# Designing a minibinder for a bacterial DUF4304 domain-containing protein

Target sequence: MSAKGRELIDSALVPTHVKRPPKKPRFNYIVGFETRWHGGFFYFVAKYASPGPHASSPFFAQPFARFAYQGDGRFRLAYMRHTGQWWEIRSGIDMNEALEIVRQGGLFSP

Starting binder: MLEVLLSIVAEKIKDSEELKKEFNEILPLFRKYMYYKKKGDKAKEMEEKWYDLFADRLWRFVRRYMSDDPELMAFAFNVLNQ

All structures and binding outcomes described here were computed, and none was measured.

## The edges of the site

Round 1, Y65K+D68A, was predicted to leave binding about unchanged, so the starting design remained the parent, the best design so far. In helix 3, K65 gave up the tyrosine's packing on target F27 but kept the backbone hydrogen bond to target N28, which needs no particular side chain. The loop swap lost packing on target A55. New hydrogen bonds to target R26 and S109 may have offset these and other losses.

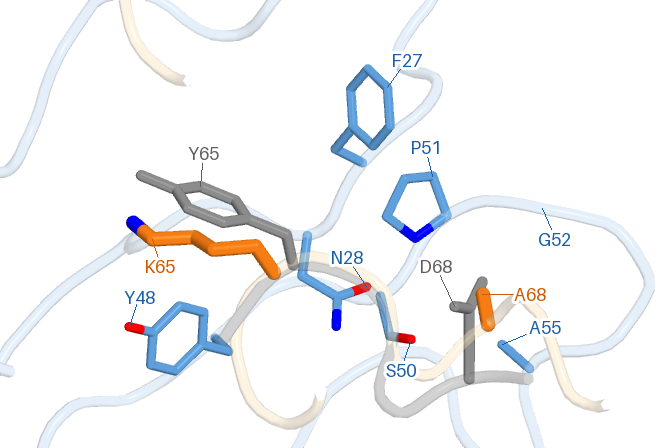
Y65K+D68A near target F27, N28 and A55, with old side chains gray, new ones orange and target residues blue. The close-ups each come from a single predicted structure, whose polar contacts are dashed; the text follows the consensus of the predictions, so the two can differ.

Round 2 tried R60W+F77E, which was expected to hurt. In the parent, R60 of helix 3 hydrogen-bonded to the backbone of target G106 and packed on target S109 and P110, while F77 of helix 4 only grazed the target. The variant could not be docked reliably, leaving the cause open.

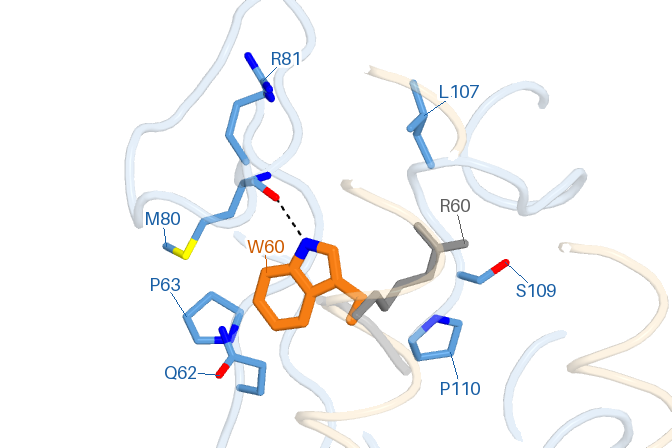
R60W beside target L107, S109 and P110.

In round 3, K12E+S16Y was predicted to improve binding and became the parent. Both old residues had hardly reached the target. Now E12 in helix 1 formed a salt bridge with target R26, and Y16 in the following loop packed on target R26 and F27. An opposite charge and a broad ring plausibly suited this arginine and phenylalanine, though neither swap was tested alone.

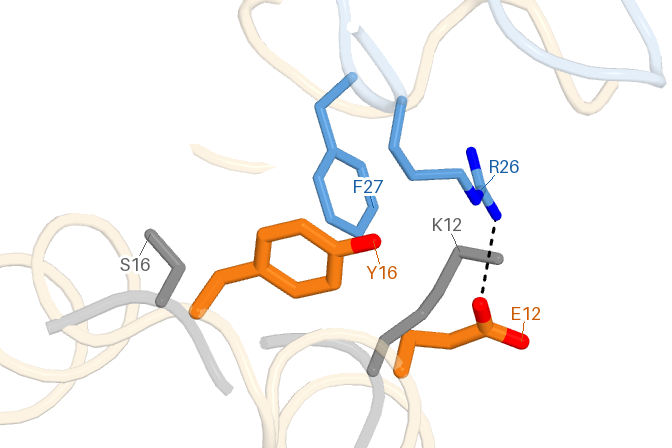
K12E+S16Y beside target R26 and F27.

## Helix 3 and its neighbors, from target H82 to F27

Round 4, A55V+D56N, was strongly disfavored by the calculation, and no dependable complex emerged. In helix 3 of the parent, A55 lay against target H82, and D56 hydrogen-bonded to target Y79 and H82 while packing on target R81. Removing a negative charge beside that arginine, or crowding the histidine with a branched side chain, could have been responsible.

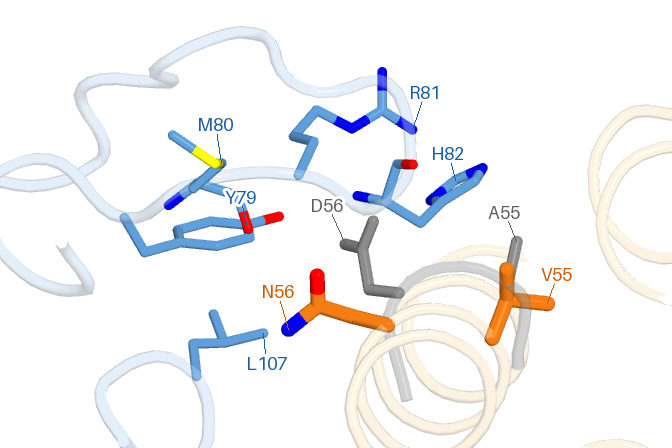
A55V+D56N near target Y79, R81 and H82.

W59L+Y65N, in round 5, was expected to give a much weaker binder. L59 still packed on target H82, but N65 lost the packing on target F27 and the backbone bond to target N28. Binder D56 also stopped packing on target Y79 and R81. Since round 1 had tolerated losing the ring at 65, that loss alone seemed an insufficient explanation.

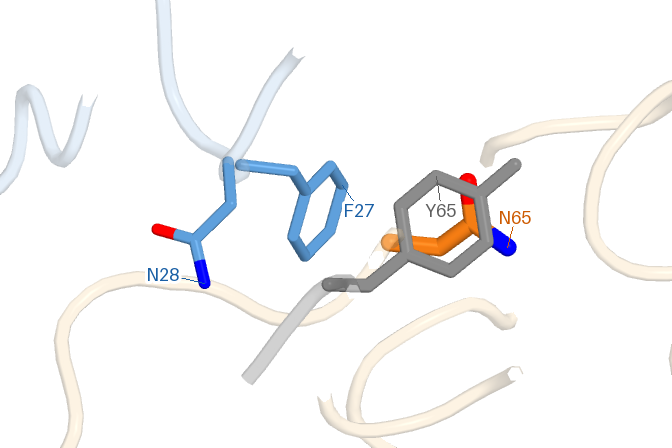
Y65N beside target F27 and N28.

Round 6 introduced R64I+Y65H, which was predicted to impair binding severely. At the end of helix 3, the parent's R64 had packed on target Y48, Y65 had packed on target F27, and both backbones had bonded to target N28. With no trustworthy model of the new complex, the swaps could not be judged separately.

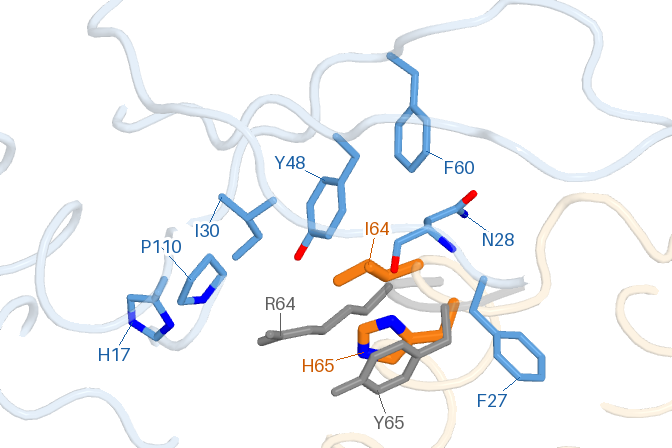
R64I+Y65H near target F27, N28 and Y48.

The calculation disfavored A55L+M66F in round 7. Both larger helix 3 residues kept their partners, target H82 and F27 respectively, yet binder Y65 lost its backbone bond to target N28, and binder N81 its packing on target H82. The added bulk may have nudged the binder out of position.

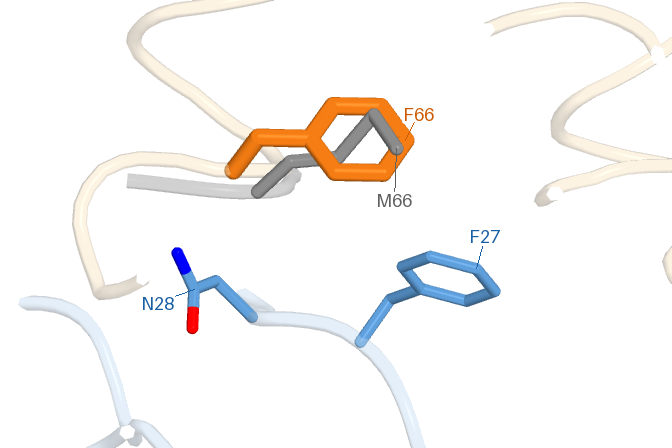
M66F beside target F27 and N28.

Round 8, Y16R+N81A, was expected to hurt badly and yielded no convincing binding mode. It replaced the loop ring lying on target R26 and F27, along with the helix 4 amide that hydrogen-bonded to the backbone of target H82. Repulsion between binder R16 and target R26 was another possible cost.

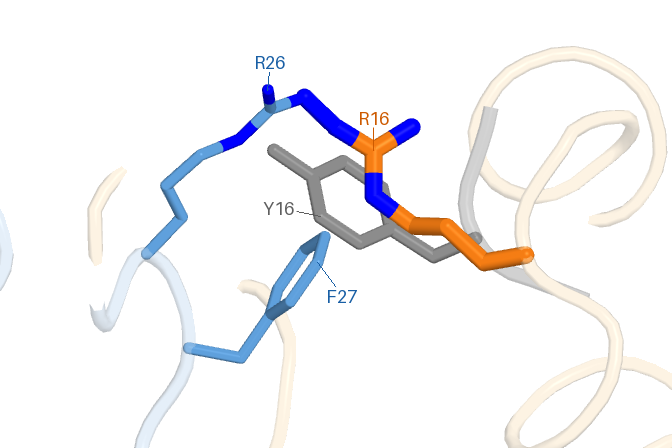
Y16R beside target R26 and F27.

## The face toward target R81 and L107

In round 9, R60Y+R64Q was strongly disfavored, and the binder's placement was uncertain. Two helix 3 arginines were replaced: R60, which had contacted target G106 and S109, and R64, which had lain on target Y48. As in round 2, an aromatic ring at 60 accompanied a predicted loss, suggesting a poor fit, but each time a second swap clouded the comparison.

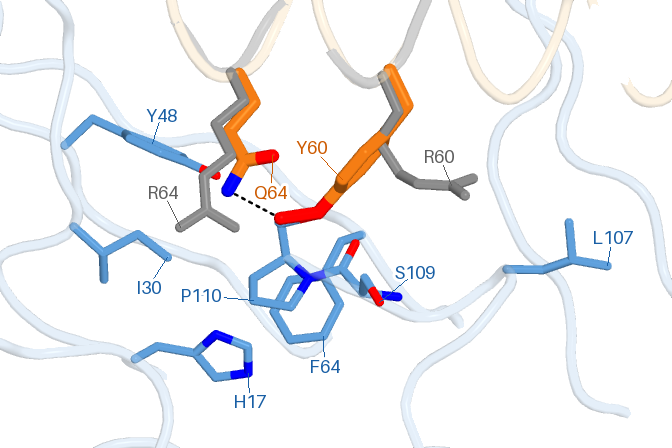
R60Y+R64Q near target Y48, L107 and S109.

Round 10 brought W59Y+R60I, which was predicted to improve binding and was carried forward. Y59 packed on target R81 as well as the tryptophan's partner, target H82. I60 traded the arginine's contacts with target G106 and S109 for packing on target L107, a natural match of two aliphatic side chains. Binder R63 also gained a hydrogen bond to the backbone of target S109. The gain belonged to the pair.

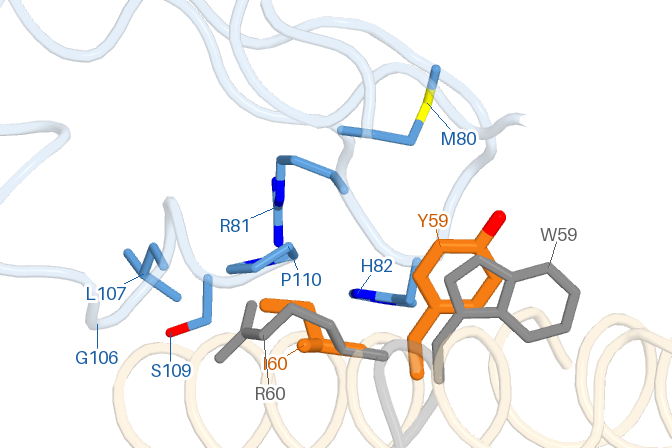
W59Y+R60I near target R81, H82 and L107.

With D56E+I60Q, round 11 was expected to produce a far weaker binder. E56 kept its charge and its bond to the backbone of target H82, but lost the salt bridge to target R81 and hydrogen bonds to the target Y79 and H82 side chains. Q60 bonded to the backbone of target L107 instead of packing on that residue. One extra methylene at 56 may have spoiled the polar geometry, although the lost hydrophobic contact could also have mattered.

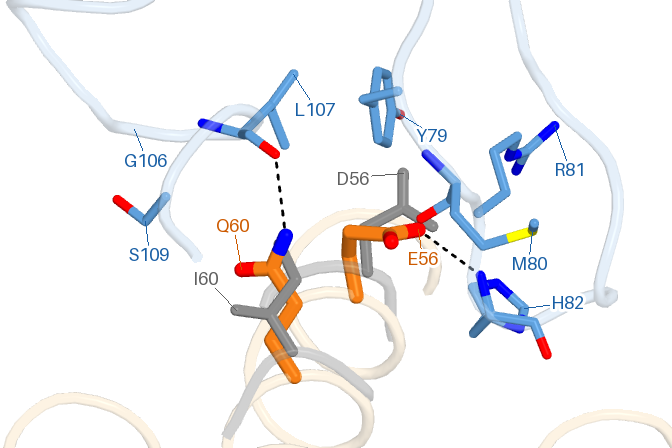
D56E+I60Q near target Y79, R81, H82 and L107.

Round 12, D52N+L53I, was predicted to impair binding. In helix 3, N52 still packed on target R81, but the salt bridge became an ordinary hydrogen bond. I53 lost the leucine's faint touch on target L107. Losing the charge pair seemed the likelier cause.

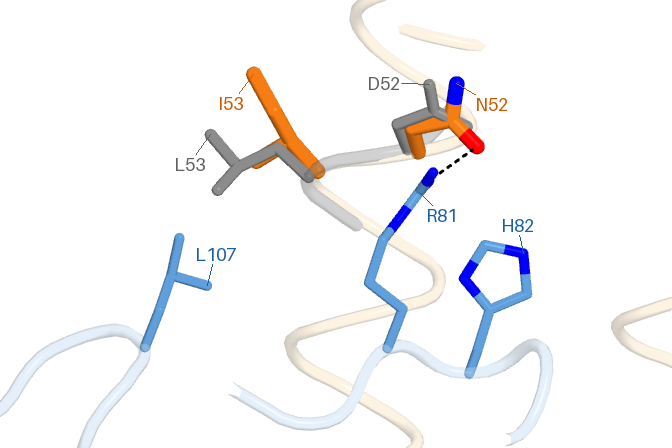
D52N+L53I near target R81 and L107.

## Around the rim and into helix 4

The single swap D69E was disfavored in round 13. This loop residue left its packing on target H54 for a salt bridge with target R26, and binder R63 lost its bond to target S109. Binder E12 already paired with that arginine, so a second acid may have added too little in return.

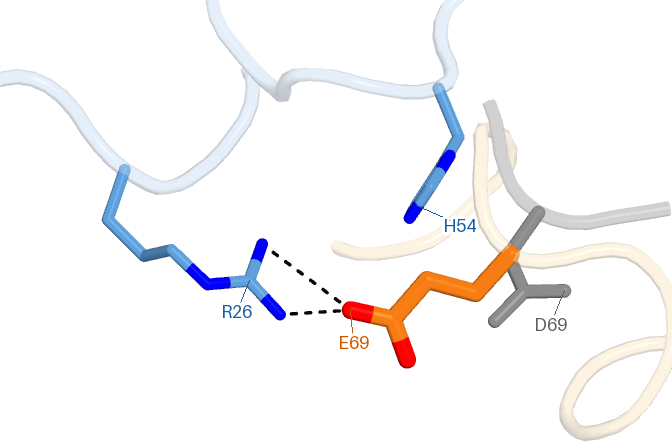
D69E near target R26 and H54.

M34I+R57F, in round 14, was expected to make little difference and was not kept. Position 34 in helix 2 had no lasting target contact either way. F57 in helix 3 packed on target G106 and L107, which the arginine had only brushed, so added contact brought no predicted gain.

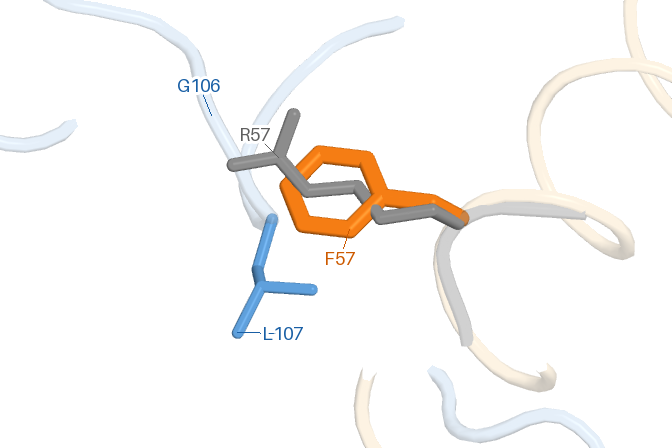
R57F beside target G106 and L107.

In round 15, A76V was favored by the calculation and joined the parent. Neither side chain at this helix 4 position made steady contact with the target. However, binder Y59 now also packed on target M80, and binder R64 hydrogen-bonded to the backbone of target N28. Valine may have adjusted the binder's internal packing, an indirect effect that the contacts could not establish.

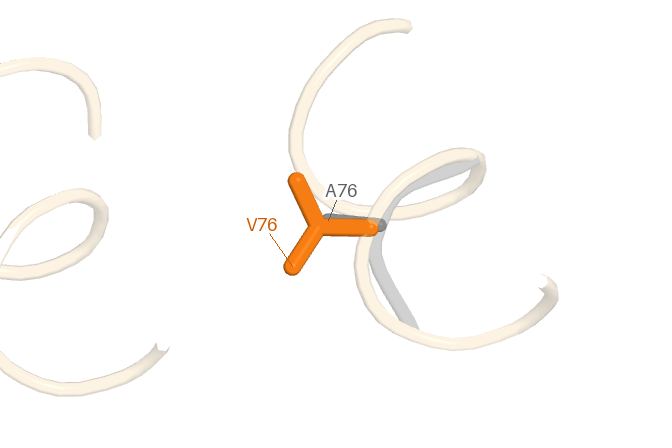
A76V, with no target residue close enough to be drawn.

Round 16, K49Y+R64K, left predicted binding much the same, and the parent stayed. Position 49 in helix 3 remained off the interface. K64 lost the arginine's packing on target I30 but still lay on target Y48 and bonded to target N28, now through its own backbone. A long, positive side chain apparently sufficed, unlike the isoleucine and glutamine in the earlier disfavored pairs.

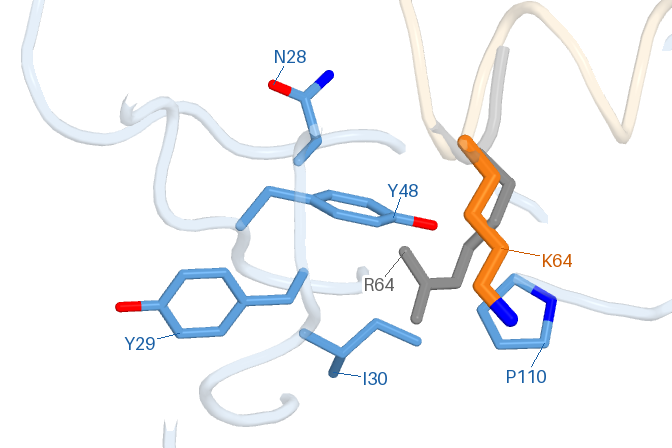
R64K near target N28, I30 and Y48.

## What the target wants from a binder

The best design was the one from round 15, carrying K12E+S16Y+W59Y+R60I+A76V. Its complex was modelled with confidence, and it was predicted to bind far better than the starting design.

Final binder: MLEVLLSIVAEEIKDYEELKKEFNEILPLFRKYMYYKKKGDKAKEMEEKWYDLFADRLYIFVRRYMSDDPELMAFVFNVLNQ

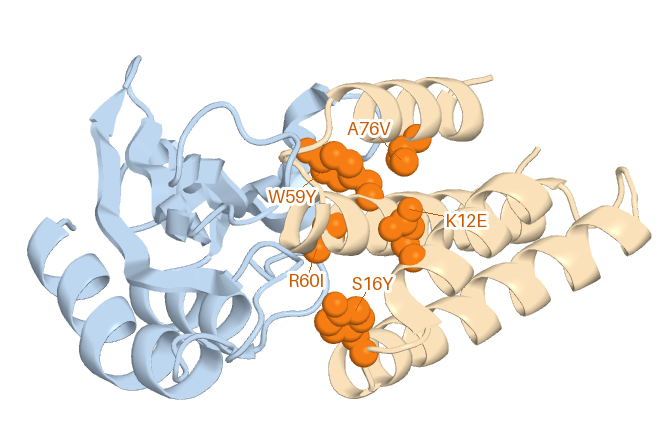
The whole final complex, with the target pale blue, the binder pale orange and side chains that differ from the start as orange spheres.

The predictions favored an interface carried by helix 3. Against target Y79, R81 and H82, they preferred aspartates at binder positions 52 and 56, a small residue at 55 and tyrosine at 59, with binder N81 bonding to the backbone of target H82. Isoleucine at 60 suited target L107, arginine or lysine at 64 suited target Y48, and the backbone at 65 paired with target N28. At target R26 and F27, the calculations favored an acid at 12 and a ring at 16, alongside the hydrophobic binder residues I13, L19 and M66. Behind the interface, they preferred valine to alanine at 76.

The predictions argued against neutralizing binder D52 or D56, lengthening D56 or D69, adding bulk at 55 or 66, placing an aromatic ring or glutamine at 60, and using uncharged residues at 64. Designs with asparagine or histidine at 65, leucine at 59, or arginine at 16 were also disfavored. Most of these lessons came from paired swaps, and only those for A76V and D69E rested on a single change.